# Designing a minibinder against a Methylobacteriaceae minor capsid protein

Target, a minor capsid protein from Methylobacteriaceae: MRLDLLADFLELRGIGTPGIDIFEDQMPADCRTGVLLKLPLQGIDIDHELPGYFRGKVQAIVRAQKAEDGDRLAKRVMDALTLYRHGLVDKEGREVLFINHMRPKTLPIIYPRSEGNGKEWSINMDASYVLR

Starting binder: GSRPLTTNELIDEFFDLQFQKLLKYAEENGLDLDDVEDYEEIGEAVEKLFSLEALKQFVREKKRQQ

Predicted starting complex, target first:
């Protein structure tokens, strides 16, 4: 999975800007409103019969100060990441990631932040995809 | 075509065919892939249509025919 391409895709959908309020792997502690994209720590299985094909999880974490704002942003992120047969291109216009399907496991899950103010919404996606 | 398809081409063919079945299933049952309220029923169809075993079986059979 290419989190950088998903972050760029969220920018195209009007969710935010990578490096400002869309982050990969780690979000700044002082960020008050934003989206974090993460992959599972356990890694992704390789199927030697199906080179380039992967099944994995993608997590998006929405941070917001007010519940209404976070609910709205979390829904937009979940809806934007719900994809069927969608190709994502690199900077050279090559389709390097093809998402067969990516869909949420549950509705967004709300947590208070362990540090700082505000709340976080966890969006847990199952993905089936090909890296080209 | 007359040439053998690569594994990657077969994977794409499988998902294209199964996606058309998913679209037909959704239409027949009044489901919308973009509606989160239909998410559970769509998800059950996705698990049946796109299982790893079904994909492997499709790829193996196609390679046998080539």
């Amino acid at each position: 999975m290419r989190l950088d391409l998903l972050a760029d895709f969220l920018e195209l959908r009007g969710i935010g800007t990578p490096g400002i309020d869309i982050f990969e792997d780690q979000m700044p502690a002082d960020c008050r409103t934003g989206v974090l994209l993460k992959l599972p720590l356990q890694g992704i299985d390789i199927d030697h019969e199906l080179p380039g094909y992967f099944r994995g999880k993608v997590q998006a974490i929405v941070r917001a100060q007010k519940a209404e704002d976070g609910d709205r942003l979390a829904k937009r992120v979940m809806d934007a990441l719900t994809l069927y047969r969608h190709g994502l291109v690199d900077k050279e216009g090559r389709e390097v990631l093809f998402i067969n399907h990516m869909r949420p496991k549950t509705l967004p899950i709300i947590y208070p932040r362990s540090e700082g103010n505000g709340k976080e919404w966890s969006i847990n996606m199952d993905a089936s995809y090909v890296l080209r | 075509g007359s040439r053998p398809l690569t594994t990657n081409e077969l994977i794409d063919e499988f998902f294209d065919l199964q996606f058309q079945k998913l679209l037909k299933y959704a239409e027949e049952n009044g489901l919308d892939l973009d509606d989160v309220e239909d998410y559970e029923e769509i998800g059950e169809a996705v698990e049946k249509l796109f299982s790893l075993e079904a994909l492997k079986q499709f790829v193996r059979e196609k390679k046998r025919q080539q």

All structures and binding effects here come from computation rather than measurement.

## Variant 1

Binder Leu33, in a loop, rests against target Tyr84. Does p.Leu33Gly leave predicted affinity intact?

Prediction: No, affinity drops. Gly33 keeps no steady contact with the target. Removing the side chain probably uncovers part of the tyrosine ring and may also loosen the loop.

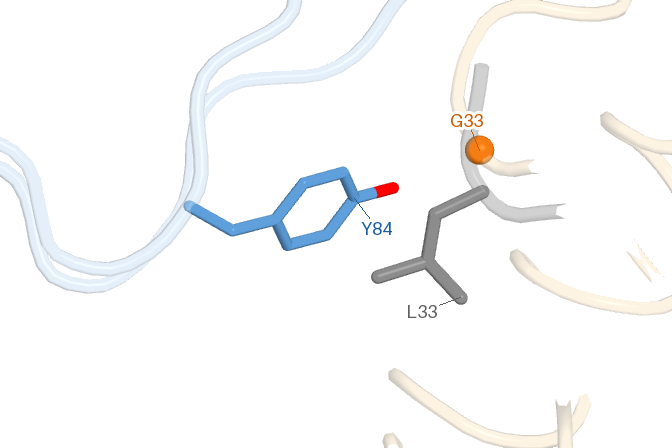
The p.Leu33Gly replacement beside target Tyr84, with the old side chain gray, the new one orange and the target blue. The close-ups each come from a single predicted structure, whose polar contacts are dashed; only those that persist from model to model count as bonds in the text.

## Variant 2

Phe15, in the binder's first helix, lies against target Tyr53 and Asn100. Does p.Phe15Trp make the modelled binder stick better?

Prediction: No, it makes binding worse. Trp15 keeps both partners and also reaches target Phe98, Tyr129 and Val130, while binder Asp16 loses its packing against target Arg85. The larger ring may shift the helix, costing more than the extra contacts return.

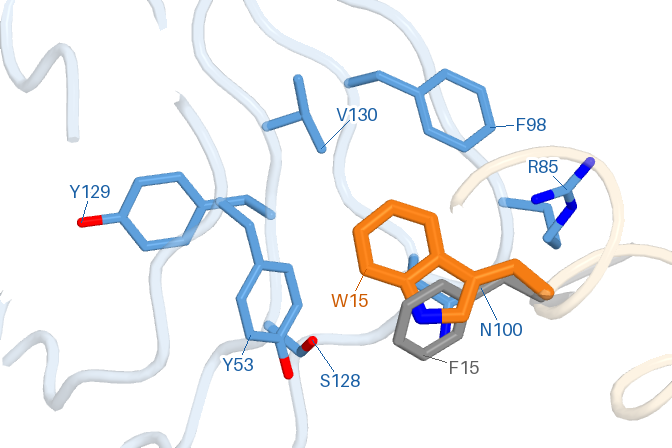
The p.Phe15Trp replacement with target Tyr53, Arg85, Phe98, Asn100, Tyr129 and Val130.

## Variant 3

Binder Tyr39, in the second helix, touches target Pro104 and hydrogen-bonds through its backbone to Arg103. Binder Leu55, in the third, sits against target Leu50 and Tyr53. Is p.Tyr39Phe with p.Leu55Arg a predicted gain, loss or wash?

Prediction: A large loss. Phe39 preserves the tyrosine's contacts. Arg55 retains its neighbors and adds salt bridges to target Asp47 and Glu49, but the first helix loses contacts with target Tyr84 and Arg85. A long, charged side chain on a hydrophobic patch is the likelier culprit, although the replacements are not separated.

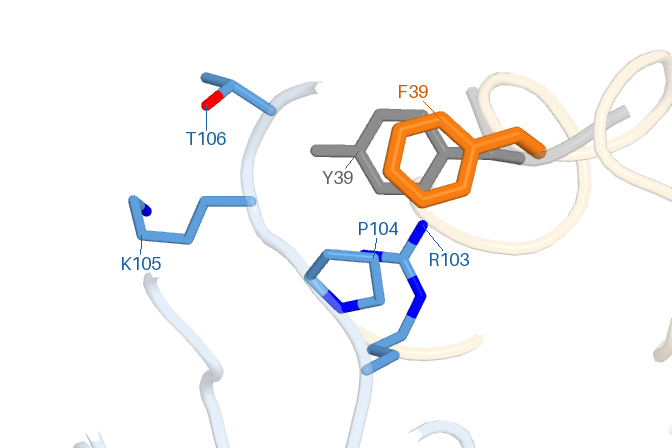
The p.Tyr39Phe replacement with target Arg103, Pro104, Lys105 and Thr106.

## Variant 4

Binder loop residue Asp34 has no steady contact with the target. Following p.Asp34Tyr, how does predicted binding compare with the working design?

Prediction: It binds better. Tyr34 settles against target Thr82 and Tyr84. The added contact may help, but so may simply removing a carboxylate from beside this patch. The replacement enters the working design.

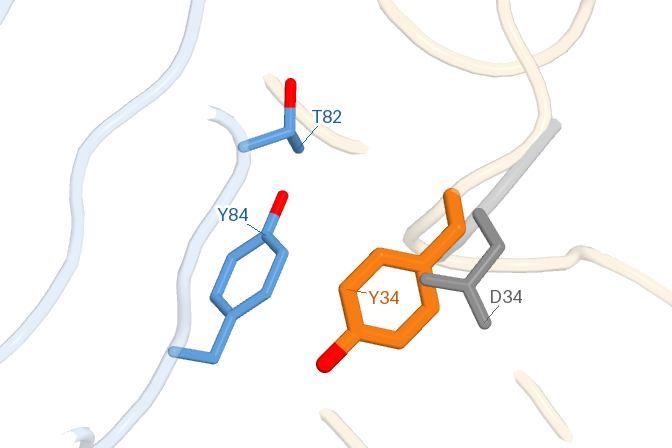
The p.Asp34Tyr replacement with target Thr82 and Tyr84.

## Variant 5

Gly43, in the binder's second helix, only grazes target Arg103, while binder Leu55 covers target Leu50 and Tyr53. Does predicted affinity survive p.Gly43Ala together with p.Leu55Ser?

Prediction: No, affinity drops sharply. Ala43 remains at the fringe of Arg103. Ser55 hydrogen-bonds to Tyr53 but gives up the leucine's packing, and new polar contacts elsewhere, including a salt bridge from binder Glu47 to target Arg55, do not rescue the design. Lost hydrophobic cover is the probable cause, though the alanine could contribute.

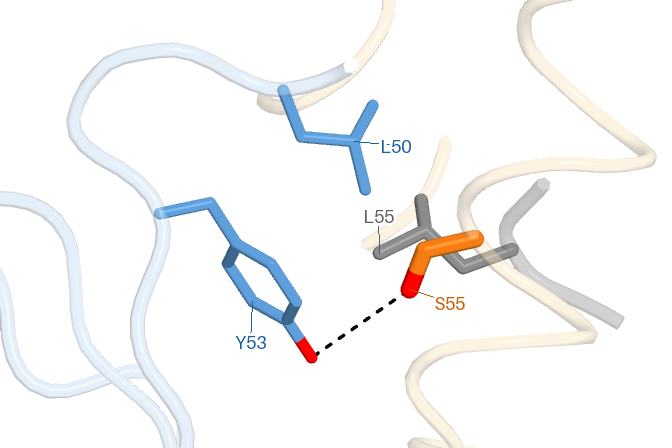
The p.Leu55Ser replacement with target Leu50 and Tyr53.

## Variant 6

Phe50, in the binder's second helix, leans on target His101. Is p.Phe50Met expected to tighten binding?

Prediction: Yes, it improves binding. Met50 touches the same histidine. Elsewhere, binder Leu33 gains a backbone hydrogen bond to target Tyr84 and binder Lys56 presses closer to target Asp47, while binder Val46 leaves target Arg103. The flexible methionine may let the binder seat more comfortably, but the contacts offer no clear explanation. Met50 is carried forward.

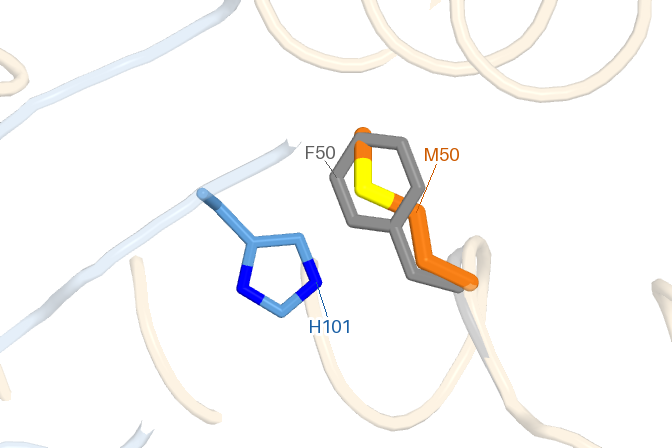
The p.Phe50Met replacement with target His101.

## Variant 7

Binder Gly43 lies just within reach of target Arg103. A quick check on p.Gly43Gln: predicted gain, loss or wash?

Prediction: A wash. Gln43 hydrogen-bonds to Arg103, yet the working design keeps its glycine. Such a bond probably earns little because both partners must give up bonds to water to form it.

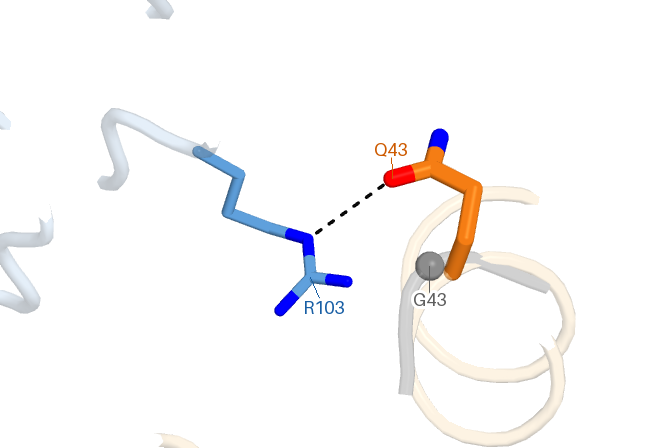
The p.Gly43Gln replacement with target Arg103.

## Variant 8

Phe19, in the binder's first helix, contacts target Tyr84 and Arg85, and binder Tyr34 contacts target Thr82 and Tyr84. After p.Phe19Gln and p.Tyr34Met, how does modelled binding compare with the working design?

Prediction: It binds comparably, and neither replacement is kept. Gln19 lies along the same two residues, while Met34 holds Thr82 and trades Tyr84 for target Asp79. Neither aromatic ring appears essential, although opposite effects could be cancelling.

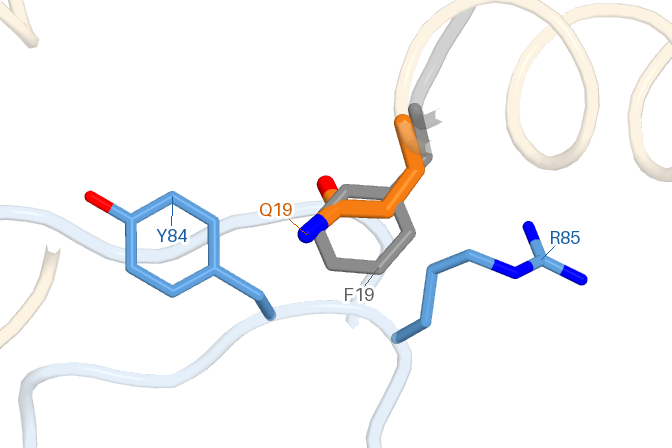
The p.Phe19Gln replacement with target Tyr84 and Arg85.

## Variant 9

Glu40, in the binder's second helix, makes no lasting target contact. Does p.Glu40Gln leave predicted affinity intact?

Prediction: Yes, affinity is intact, with no gain to carry forward. Gln40 also stays clear of the target, which likely explains why the charge matters little. The backbone bond from binder Leu33 to target Tyr84 disappears without evident cost, suggesting that it is not decisive.

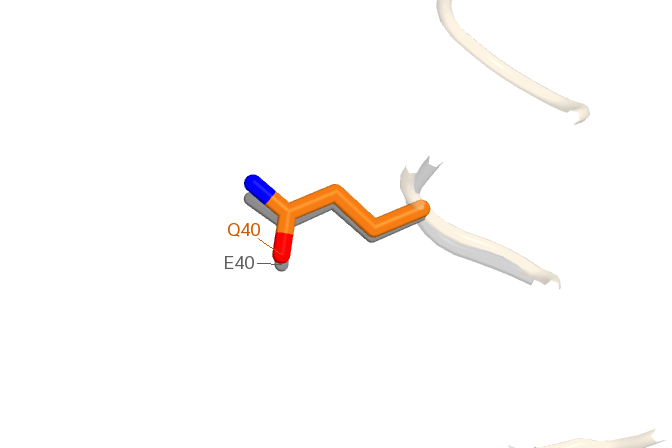
The p.Glu40Gln replacement, with no target residue near enough to be drawn.

## Variant 10

Tyr34, in the binder's loop, sits against target Thr82 and Tyr84. Does p.Tyr34Arg give a better predicted hold on the target?

Prediction: No, binding stays roughly where it was, and Tyr34 remains. Arg34 merely brushes Thr82, so the tyrosine's packing seems dispensable. With methionine also tolerated in variant 8, the earlier gain may owe more to removing aspartate than to adding a ring.

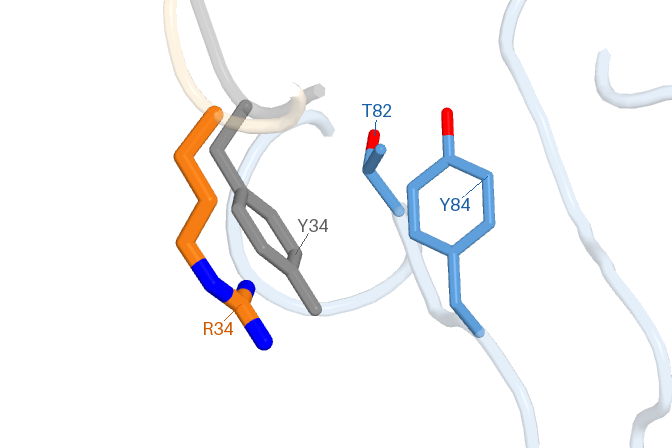
The p.Tyr34Arg replacement with target Thr82 and Tyr84.

## Variant 11

Leu52, in the binder's third helix, touches target Arg55. Does p.Leu52Phe come out in the model as a gain, a loss or a wash?

Prediction: A wash, so Leu52 stays. Phe52 spreads across target Asp47, Leu50, Tyr53 and Arg55, while binder Lys56 loses its packing against target Glu49. The site evidently has room for a ring, but the wider footprint may only redistribute contact.

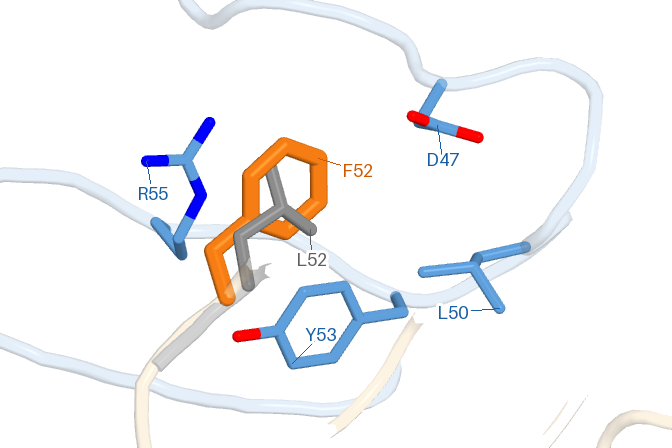
The p.Leu52Phe replacement with target Asp47, Leu50, Tyr53 and Arg55.

## Variant 12

Ile42, in the binder's second helix, rests on target Arg103. Following p.Ile42Val, how is the binder expected to compare with the working design?

Prediction: It binds comparably, and Ile42 is retained. Valine is shorter by one carbon but still reaches Arg103, so that carbon probably contributes little.

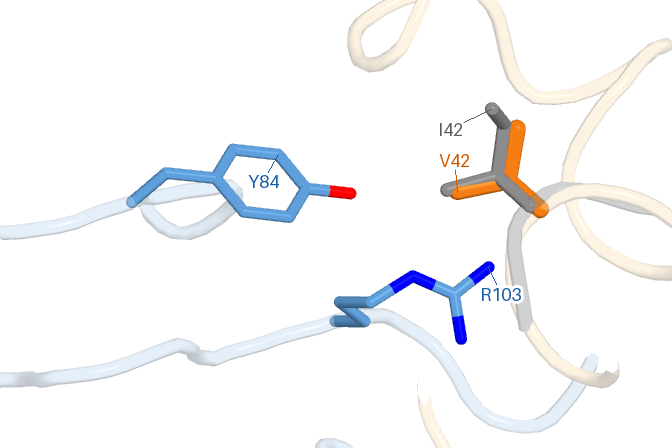
The p.Ile42Val replacement with target Tyr84 and Arg103.

## Variant 13

Binder loop residue Val36 contacts target Leu107. Is predicted affinity preserved with p.Val36Ile?

Prediction: Yes, it is about the same, and Val36 stays. Ile36 touches target Met78 as well as Leu107. Valine already reaches Met78 in the starting design, so either branched side chain seems adequate for this hydrophobic spot.

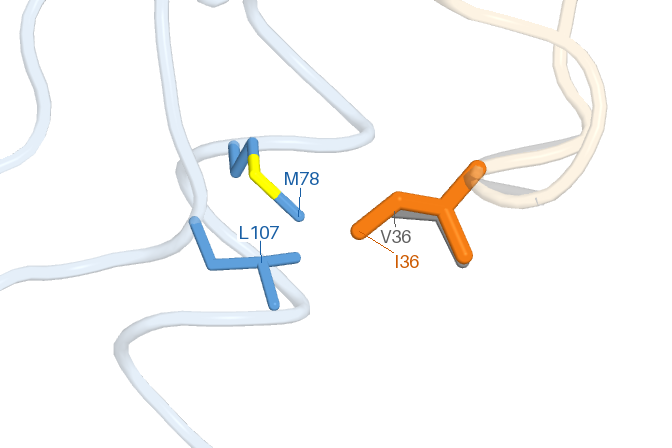
The p.Val36Ile replacement with target Met78 and Leu107.

## Variant 14

Leu22, in the binder's first helix, lies against target Tyr84. Does p.Leu22Glu make the modelled binder stick better?

Prediction: No, it makes binding far worse. Glu22 still touches Tyr84 and even hydrogen-bonds to it. However, binder Tyr34 loses target Thr82, and binder Asp12 switches its salt bridge from target Arg85 to Arg132. Placing a carboxylate among the nonpolar side chains around Tyr84 probably costs more than a hydrogen bond can repay.

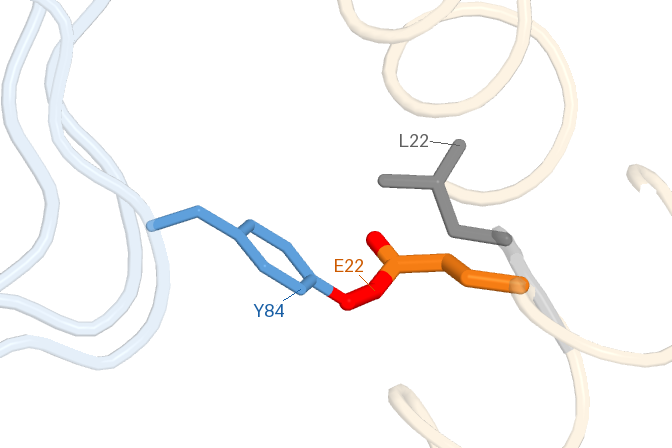
The p.Leu22Glu replacement with target Tyr84.

## Variant 15

Binder Leu33 meets target Tyr84 through both its side chain and a backbone hydrogen bond. Binder Tyr39 touches target Pro104 and bonds through its backbone to Arg103. Are p.Leu33Ile and p.Tyr39Met together a predicted gain, loss or wash?

Prediction: A gain, and both enter the working design. Ile33 keeps the leucine's contacts. Met39 keeps the tyrosine's and extends to target Thr106 and Leu107, while binder Val36 regains target Met78. A flexible, nonpolar chain may follow this target loop better than a rigid ring, but neither replacement can be credited alone.

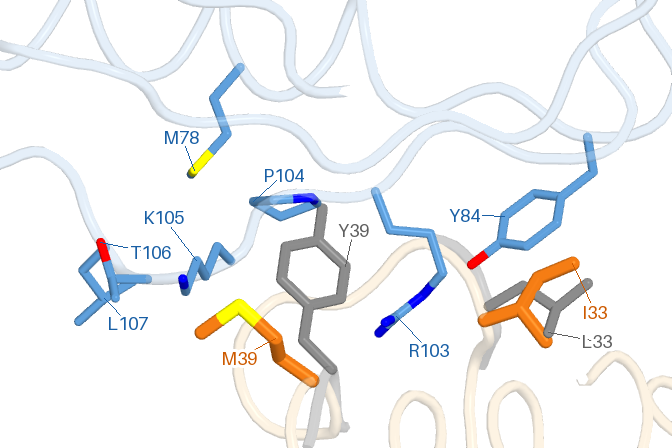
The p.Tyr39Met and p.Leu33Ile replacements with target Met78, Tyr84, Arg103, Pro104, Thr106 and Leu107.

## Variant 16

Binder Gly43 still makes only glancing contact with target Arg103. Following p.Gly43Glu, how does predicted binding compare with the working design?

Prediction: It binds comparably, so the glycine stays. Glu43 forms a salt bridge with Arg103 but also approaches the negatively charged target Asp126, and binder Met39 slips off target Leu107. Attraction and repulsion may cancel, though the similar result with glutamine suggests that polar contacts here simply offer little.

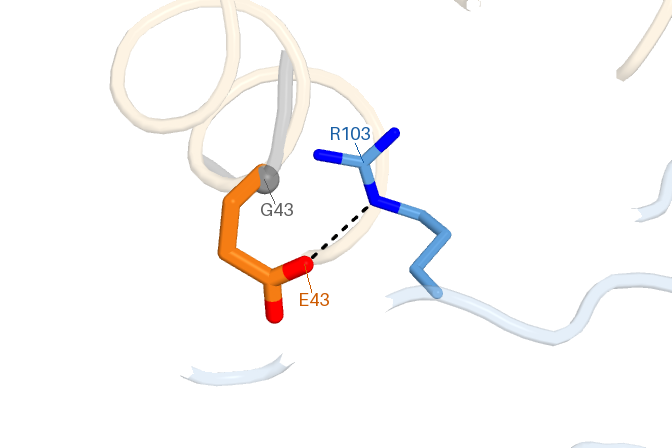
The p.Gly43Glu replacement with target Arg103.

## Variant 17

Asp16, in the binder's first helix, lies against target Arg85 and forms a salt bridge with it. Does p.Asp16Tyr leave predicted affinity intact?

Prediction: Yes, affinity is intact but no better, and Asp16 is kept. Tyr16 gives up the salt bridge while staying against Arg85. The ring's contact may compensate, and binder Asp12 still supplies the arginine with a countercharge.

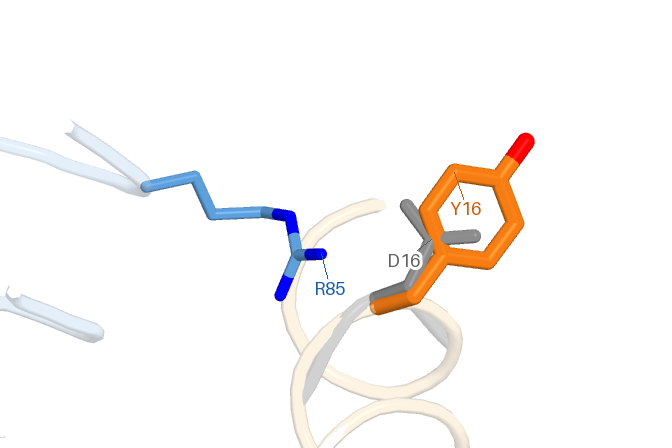
The p.Asp16Tyr replacement with target Arg85.

## Variant 18

Binder Leu55 nestles against target Leu50 and Tyr53. Is p.Leu55Phe expected to strengthen binding?

Prediction: No, it makes binding far worse. Phe55 keeps Leu50 but loses Tyr53. Binder Ile11 also loses target Leu50, binder Ile42 loses target Arg103, and the salt bridge from binder Lys56 to target Glu49 breaks. Phenylalanine is hydrophobic, so shape is the likely problem. Together with the arginine and serine variants, this suggests a site closely fitted to leucine.

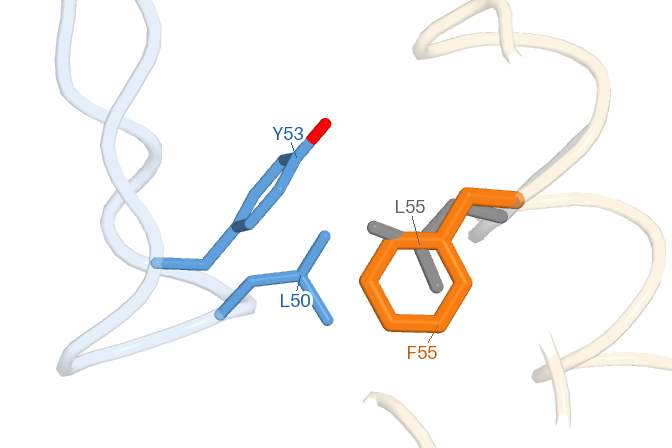
The p.Leu55Phe replacement with target Leu50 and Tyr53.

## Variant 19

Asn8, in the binder's first helix, skims target Pro51 and Val130. Is p.Asn8Leu a predicted gain, loss or wash?

Prediction: A wash, and Asn8 stays. Leu8 makes only light contact with those residues and target Gly52. It probably sits too far out on the rim to bury much nonpolar surface.

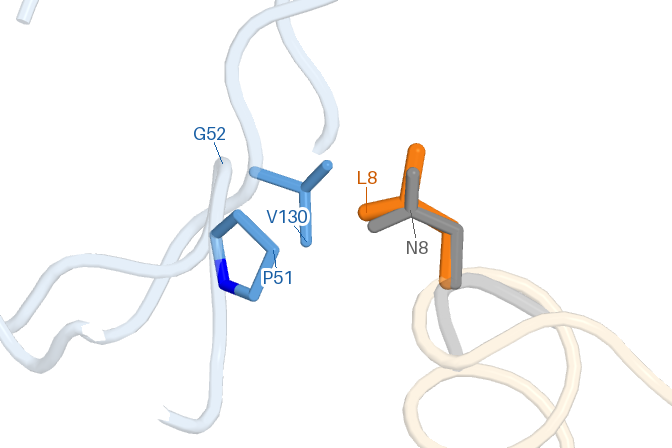
The p.Asn8Leu replacement with target Pro51, Gly52 and Val130.

## The final design

The best design is variant 15, which carries p.Leu33Ile, p.Asp34Tyr, p.Tyr39Met and p.Phe50Met. It is predicted to bind far better than the starting binder, and its interface is modelled with confidence.

Final binder: GSRPLTTNELIDEFFDLQFQKLLKYAEENGLDIYDVEDMEEIGEAVEKLMSLEALKQFVREKKRQQ

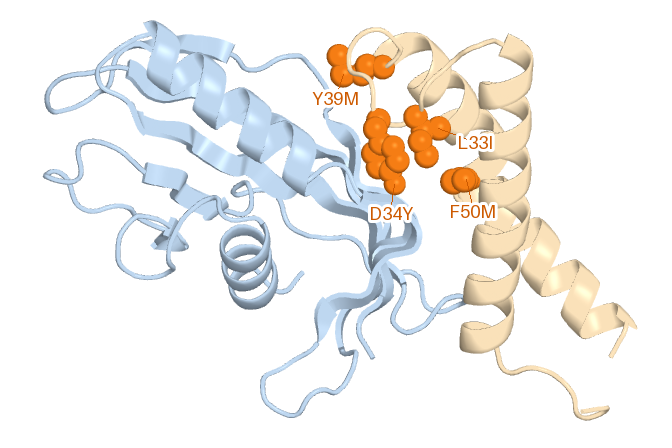
The whole final complex, with the target pale blue, the binder pale orange and the side chains that differ from the start as orange spheres.

## What this target wants from a binder

The predictions favor well-fitted nonpolar side chains on two target patches. At target Leu50 and Tyr53, they favor leucine at binder position 55, supported by Ile11 and Val59, with phenylalanine rather than tryptophan at 15. Around target Tyr84, they favor leucine at binder position 22 and leucine or isoleucine at 33. At neighboring position 34, tyrosine does better than aspartate, and arginine or methionine appears to serve about as well as tyrosine.

Between these patches, the predictions favor methionine over phenylalanine at binder position 50, against target His101. Methionine at 39, introduced alongside Ile33, suits the target stretch from Pro104 to Leu107, with valine or isoleucine at 36 beside it.

Salt bridges link binder Asp12 and Asp16 to target Arg85, and binder Lys56 and Arg60 to the acidic loop holding target Asp47 and Glu49. The bridge from Asp16 can be traded for a tyrosine contact, and the replacements tried singly at binder positions 8, 40, 42, 43 and 52 change predicted binding little.

The predictions argue against glycine at binder position 33, glutamate at 22, larger rings at 15 and 55, and trading the leucine at 55 for polar contacts. An added hydrogen bond or salt bridge does not make up for disturbing either nonpolar patch in any of these models.